Q: The target is a uracil-DNA glycosylase family protein from Catonella.

Target sequence: MTKYSFPPLINSSAKILILGSLPGEESLKQAQYYAHPRNAFWKIMFTVFNEAYSEDYSVKCELLLKNHIALWDMVHSGNREGSLDSDIKNEIPNDIEGLLNEYQSISTILLNGKKAEAMYRRYFNQIPVHTITLPSTSPANARVTFTEKLNFWKDALSF

Starting minibinder: MRKRRPSSEDQKKELREMLKKAQKVLQELMKKAKKKGGDGAEALIQILKMKMFRLEMLMVSLNR

Computed backbone of the complex, before any changes:
């Protein structure tokens, strides 16, 4: 079954673009970025920006936008039979170069996990925008503790 | 004036029309949010974009 990623979460003040590979099943079901309750992404964001955690998606969006952070994913469409990034087949990438041309205030890309990194390098390796690959926030990444993920993400987001 | 039960094609056409009306409502809400501005409006715009996206995917599934 063909799965489609979301439109970017972005406004004109964006300085940092965070790229995952493709939304997981829970995110697709709820139409929200990183909706799986065990995904570390939102807990990391609220901690990094020193705000009380909220389940309210409008509060989540507001947190990112006011801190100049945009979200998108590498895959526009693809076939997935499971919830793992390795299950994606026949992927068509999002036009990352087109987004960067439209939002020229973006100076840094954060790649959420190795799959996002591999896809970025495969399709967009010539774009001269600074990139940092970070440990995946997915619950499947159990090798890296929450505190370790937080430290890497905090260092990358400190600007 | 007595009518036959609607066909499967008639039911799909009616649903597509309802989805198009919902899209128009979301477009108007998006326009109002952009005009108002501010941090709350920007978050609402992103949520409305996601709802528009979901409607577009439903429209795609009805055309299969």
């Amino acid at each position: 079954m063909t799965k489609y990623s979301f439109p970017p979460l972005i406004n004109s003040s964006a300085k940092i673009l965070i790229l995952g590979s493709l939304p997981g099943e829970e995110s697709l079901k709820q139409a929200q970025y990183y909706a799986h309750p065990r995904n570390a992404f939102w807990k990391i964001m609220f901690t990094v920006f020193n705000e009380a955690y909220s389940e309210d998606y409008s509060v989540k969006c507001e947190l990112l936008l006011k801190n100049h952070i945009a979200l998108w994913d590498m895959v526009h469409s693809g076939n997935r039979e499971g919830s793992l990034d390795s299950d994606i087949k026949n992927e068509i990438p999002n036009d990352i170069e087109g987004l960067l041309n439209e939002y020229q205030s973006i100076s840094t890309i954060l790649l959420n996990g190795k799959k996002a990194e591999a896809m970025y390098r495969r399709y967009f390796n010539q774009i001269p925008v600074h990139t940092i690959t970070l440990p995946s926030t997915s619950p499947a990444n159990a090798r890296v503790t929450f505190t370790e993920k937080l430290n890497f993400w905090k260092d990358a987001l400190s600007f | 004036m007595r009518k036959r039960r609607p066909s499967s094609e008639d039911q799909k056409k009616e649903l597509r029309e309802m989805l198009k009306k919902a899209q128009k409502v979301l477009q108007e809400l998006m326009k109002k949010a952009k005009k108002k501005g501010g941090d709350g409006a920007e978050a609402l715009i992103q949520i409305l974009k996601m709802k528009m996206f979901r409607l577009e995917m439903l429209m795609v599934s009805l055309n299969r």

A: All structures and binding outcomes here are computed predictions, not measurements.

Q: Do lysine in place of the binder's Asp39, leucine in place of Glu42 and leucine in place of Ile47 benefit binding?

A: No, they are predicted to be detrimental. Originally, on the binder's second helix, Glu42 hydrogen-bonds to target Asn11, Ile47 rests against target Ser58 and Asp39 grazes target Glu62. The mutant cannot be placed reliably, so its contacts offer no explanation.

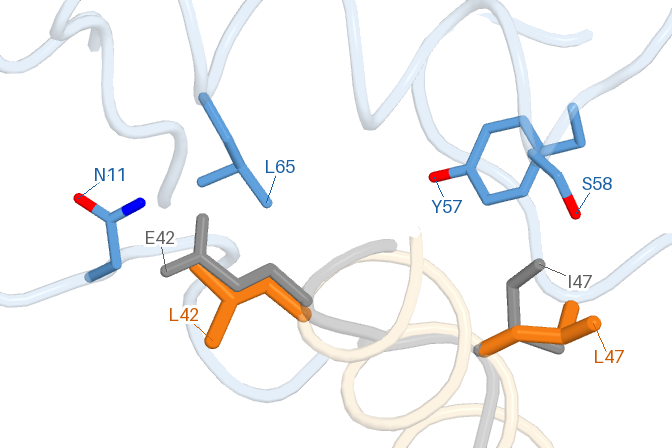
Leucines in place of Glu42 and Ile47 near target Asn11 and Ser58, with old side chains gray, new ones orange and target residues blue. Only one of the repeated predictions is pictured each time, with dashes for its possible hydrogen bonds; the description keeps to bonds found in a majority of the models.

Q: How does leucine in place of Met50, with glutamate in place of Phe53 and isoleucine in place of Arg54, stack up against the start?

A: Behind it in predicted binding, with no dependable pose. The original Met50 and Phe53 cover target Phe6 and Pro7, while Arg54 hydrogen-bonds to the backbone of target Lys29. A charge beside that nonpolar patch may be costly, though no change is isolated.

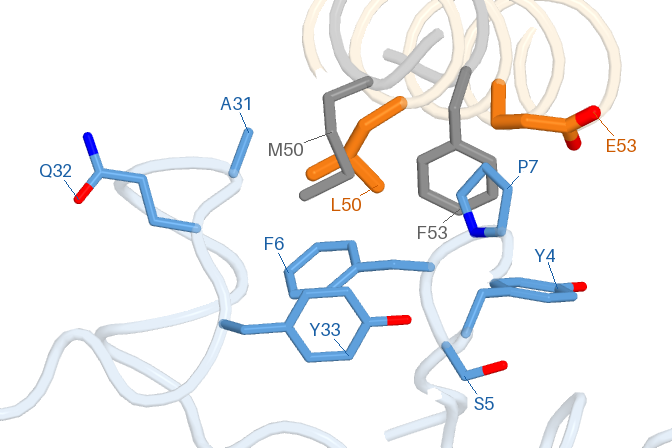
Leucine in place of Met50 and glutamate in place of Phe53, near target Phe6 and Pro7.

Q: Does asparagine in place of Glu42 tighten or loosen the modelled complex?

A: It loosens it, leaving the binder's placement uncertain. Shorter and uncharged, asparagine may be a poorer partner for target Asn11 than glutamate. The start remains the current lead.

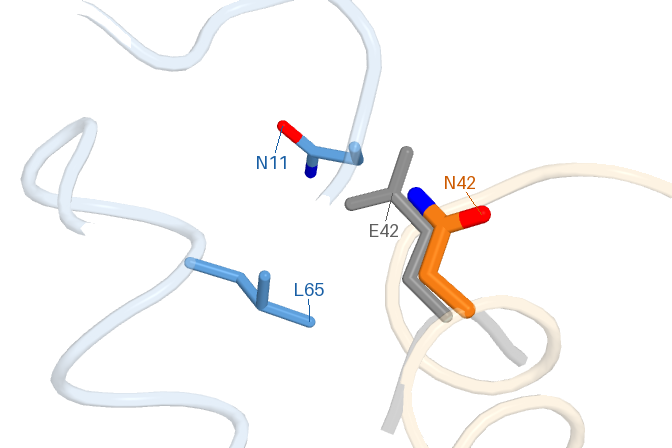
Asparagine in place of Glu42, near target Asn11 and Leu65.

Q: Does histidine in place of Gln46 make a better binder?

A: Yes, a far better one by prediction, and it becomes the current lead. Glutamine touches target Leu9 and hydrogen-bonds to the Ile10 backbone. On the target, histidine keeps Leu9, adds Tyr33, and hydrogen-bonds to Tyr57 and the Pro8 backbone. Its ring plausibly suits this site by combining flat packing with polar nitrogens. Neighbouring contacts shift too: binder Ile47 gains target Tyr57, while binder Lys49 loses its bond to Pro8.

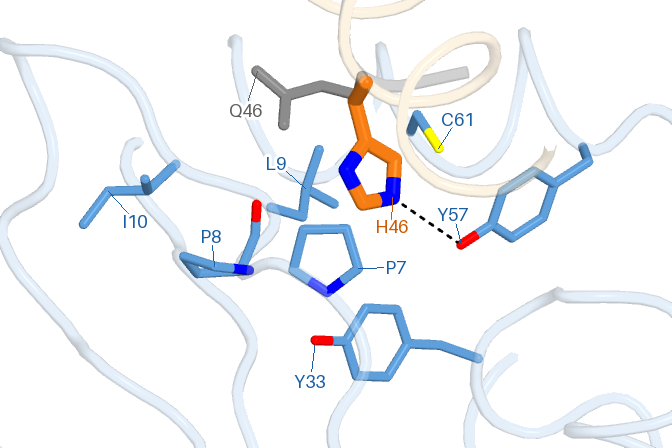
Histidine in place of Gln46, among target Pro8, Leu9, Tyr33 and Tyr57.

Q: Assume asparagine in place of Asp39, phenylalanine in place of Ala41 and glutamine in place of Glu42. Does binding drop?

A: No, it is predicted to stay level, and the changes are not kept. Asn39 bonds to target Asn11 and meets target Leu65 and Lys66, but position 42 loses its own Asn11 bond, perhaps cancelling the gain. Position 41 makes no steady contact either way.

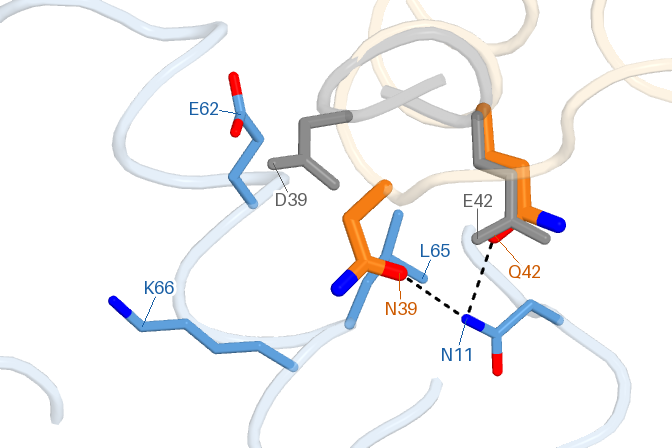
Glutamine in place of Glu42 and asparagine in place of Asp39, near target Asn11, Leu65 and Lys66.

Q: Are serine in place of Asp39, isoleucine in place of Met50 and lysine in place of Arg54 beneficial?

A: No, they are predicted to be highly detrimental. Ile50 retains target Phe6 and Ala31 but loses methionine's reach to Pro7, Gln32 and Tyr33. Lys54 bonds to the target backbone at Leu28 instead of Lys29, and binder His46 loses its Tyr57 bond. These shifts apparently outweigh Ser39's new bond to target Glu62.

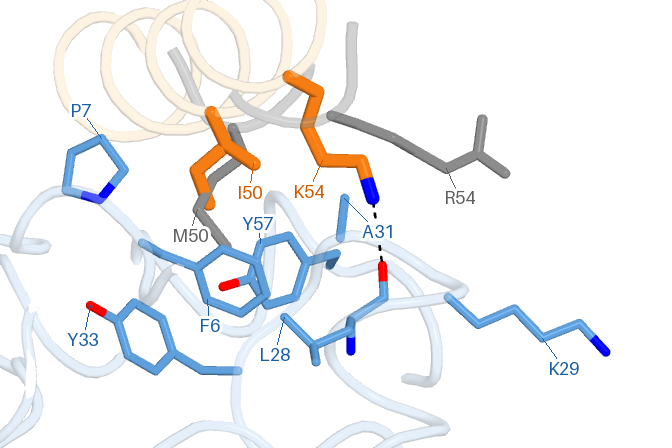
Isoleucine in place of Met50 and lysine in place of Arg54, near target Phe6, Leu28 and Ala31.

Q: How does histidine in place of Phe53 compare with the current lead?

A: It falls behind in predicted binding. Phenylalanine lies against target Lys3, Ser5, Phe6 and Leu28; histidine meets Ser5, Phe6 and Pro7 and bonds to the Ser5 backbone. That bond may not repay the cost of partly burying a polar ring.

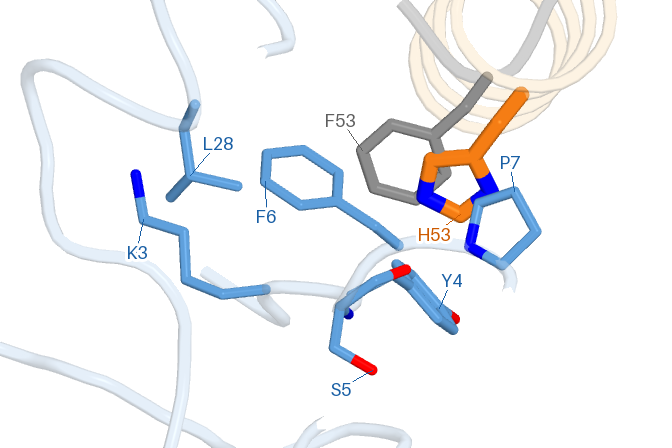
Histidine in place of Phe53, near target Ser5, Phe6 and Pro7.

Q: Does arginine in place of Met57 tighten or loosen the complex?

A: Neither; modelled binding is about unchanged, so methionine stays. It only brushes target Lys3, whereas arginine bonds to that residue's backbone and reaches target Leu28. Ordering a long, flexible side chain may offset those gains.

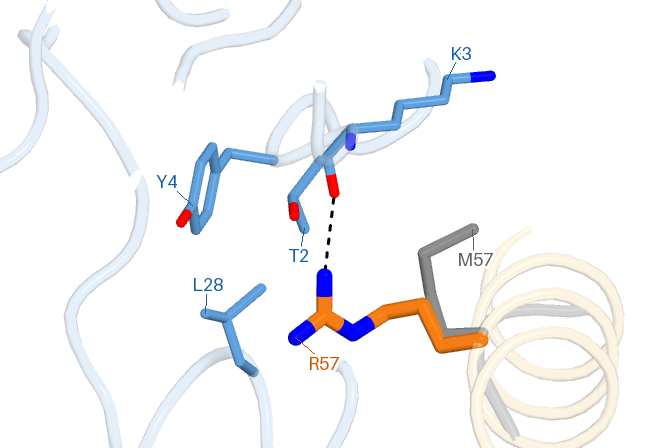
Arginine in place of Met57, near target Lys3 and Leu28.

Q: Is the mutant with valine in place of Ala43, leucine in place of Ile47 and histidine in place of Phe53 a better binder?

A: No, it is predicted to be poorer. Val43 settles against target Ser58, Cys61 and Glu62, which alanine only skims, but Leu47 loses target Ser58. His53 again bonds to the backbone of target Ser5; being unfavorable alone, it probably contributes.

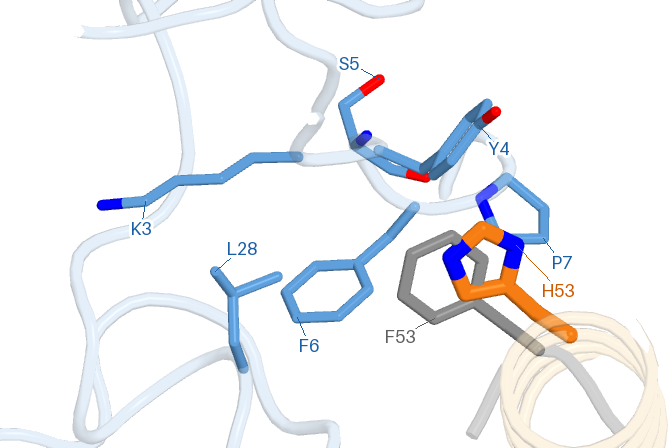
Histidine in place of Phe53, beside target Tyr4, Ser5 and Phe6.

Q: With aspartate in place of Ser61, is binding expected to drop?

A: No, it is expected to hold level. Neither side chain steadily contacts the target, which probably explains the indifference. Serine stays.

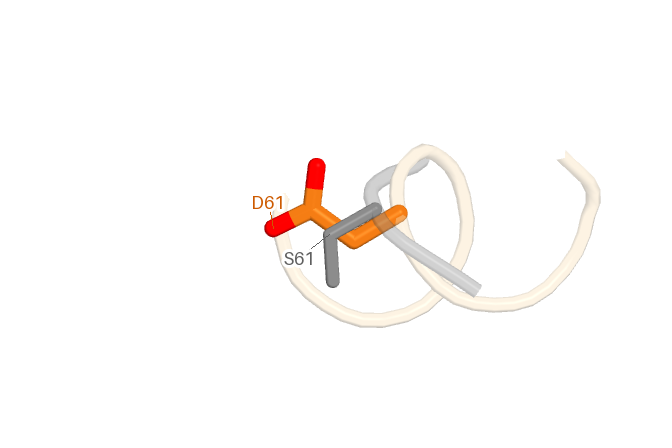
Aspartate in place of Ser61, with no target residue close enough to draw.

Q: Can alanine in place of Phe53 be regarded as beneficial?

A: No, it is predicted to be inconsequential, and is not adopted. Alanine scarcely reaches target Ser5, Phe6 and Pro7, but binder Arg54 gains target Leu28 and binder Met57 gains target Tyr4, possibly compensating. The ring seems dispensable, suggesting that histidine's penalty comes from its polarity.

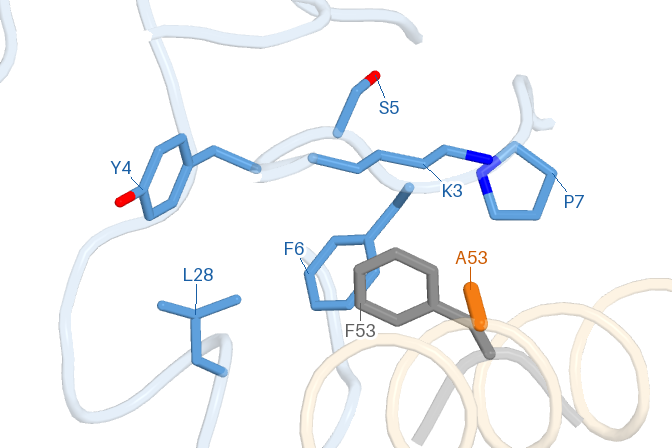
Alanine in place of Phe53, near target Ser5, Phe6 and Leu28.

Q: Where does the mutant with lysine in place of Asp39, phenylalanine in place of Glu42 and tyrosine in place of Phe53 stand?

A: Behind the current lead in predicted binding. Phe42 touches target Asn11 but cannot supply glutamate's hydrogen bond, and Lys39 finds no steady partner. Tyr53 bonds to the backbone of target Tyr4 while giving up target Lys3, Ser5 and Leu28. The effects cannot be separated.

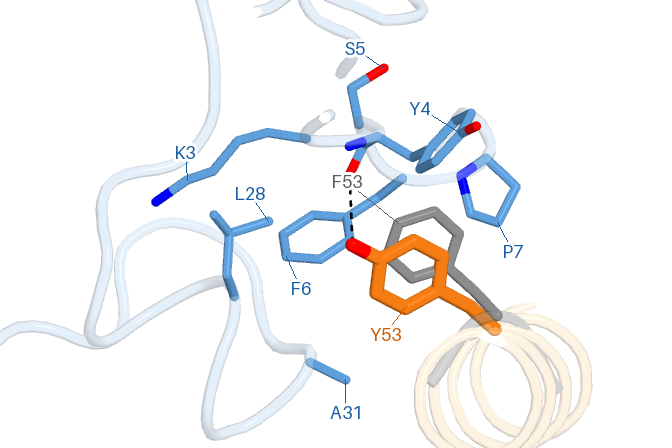
Tyrosine in place of Phe53, near target Tyr4 and Phe6.

Q: Do phenylalanine in place of Glu42, serine in place of Ala43 and alanine in place of Ile47 tighten or loosen the complex?

A: They greatly loosen the modelled complex, and no trustworthy pose emerges. Plausible causes include removing Glu42's bond to target Asn11 and Ile47's bulk against target Tyr57 and Ser58.

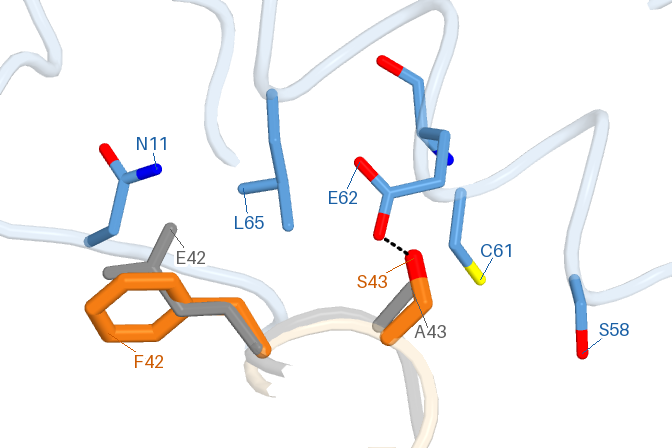
Serine in place of Ala43 and phenylalanine in place of Glu42, near target Asn11, Cys61 and Glu62.

Q: Does methionine in place of Ile47 give a better binder?

A: No, a far poorer one by prediction. Methionine keeps target Ser58 but loses Tyr57, and binder Lys49, Met50 and Phe53 lose target Pro7, Tyr33 and Lys3, respectively. Isoleucine's compact, branched shape may seat the helix in a way that hydrophobicity alone cannot.

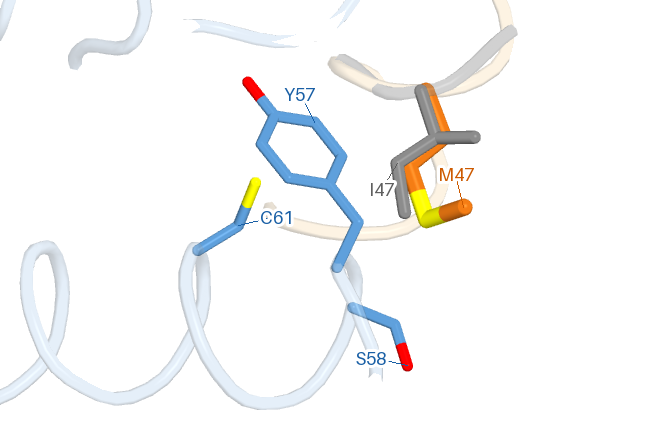
Methionine in place of Ile47, near target Tyr57, Ser58 and Cys61.

Q: Assume leucine in place of Asp39, aspartate in place of Glu42 and lysine in place of Arg54. Does binding drop?

A: No, it is predicted to rise, and this mutant becomes the current lead. Where Asp39 has no steady contact, leucine lies against target Glu62, Leu65 and Lys66. Asp42 preserves the bond to target Asn11, and Lys54 the bond to the backbone of target Lys29. Nonpolar packing on Leu65 and the carbon stems of its charged neighbours could explain the gain, but no change is tested alone.

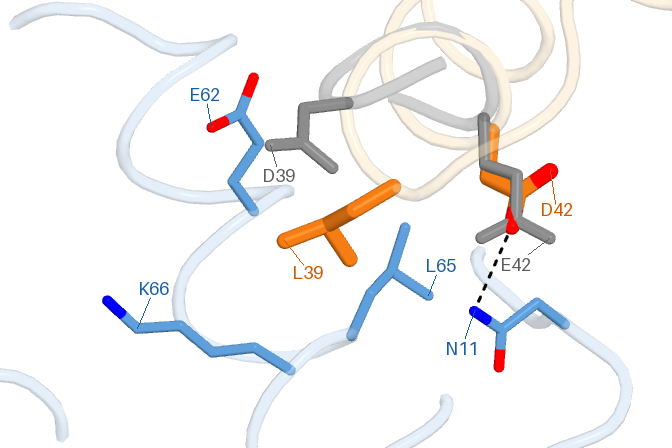
Aspartate in place of Glu42 and leucine in place of Asp39, near target Asn11, Glu62, Leu65 and Lys66.

Q: Is isoleucine in place of Met50 beneficial by itself?

A: No, it is predicted to be strongly detrimental. It again loses target Pro7, Gln32 and Tyr33, and binder Phe53 slips from target Ser5, Phe6 and Leu28 onto Tyr4. This site appears to need methionine's long, unbranched reach.

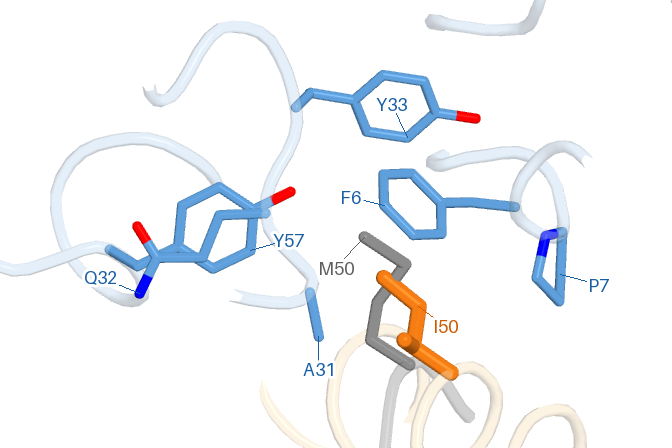
Isoleucine in place of Met50, near target Phe6, Pro7, Gln32 and Tyr33.

Q: Which design is best overall?

A: The one with leucine in place of Asp39, aspartate in place of Glu42, histidine in place of Gln46 and lysine in place of Arg54. It is predicted to bind far better than the start, with a confidently modelled interface.

Final sequence: MRKRRPSSEDQKKELREMLKKAQKVLQELMKKAKKKGGLGADALIHILKMKMFKLEMLMVSLNR

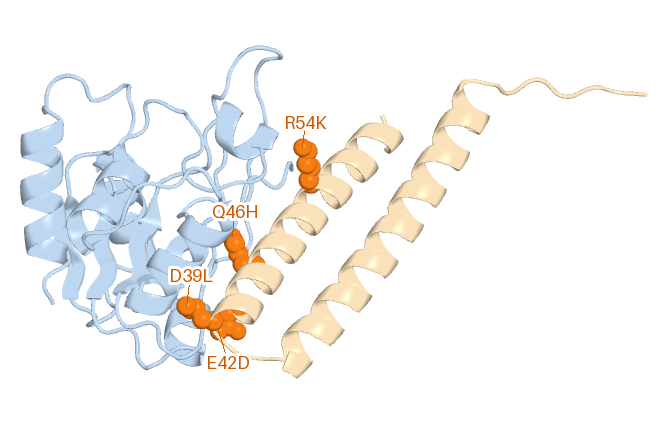
The final complex, with the target pale blue, the binder pale orange and side chains that differ from the start as orange spheres.

Q: What does this target want from a binder?

A: The predictions favor a helix face built around His46, Ile47 and Met50. Histidine bonds to target Tyr57 and the Pro8 backbone, branched isoleucine fits against target Tyr57 and Ser58, and flexible methionine spans the target loops bearing Phe6 and Tyr33. Around that core, they favor a combination of leucine at 39 against target Leu65, an acidic residue at 42 for target Asn11, and a long hydrogen-bond donor at 54 for the backbone of target Lys29.

Binder position 53 accepts phenylalanine or alanine, and the changes tried at 41, 57 and 61 show little effect. The predictions argue against isoleucine at 50, methionine at 47, asparagine at 42 and histidine at 53, and against assuming that an extra hydrogen bond means tighter binding.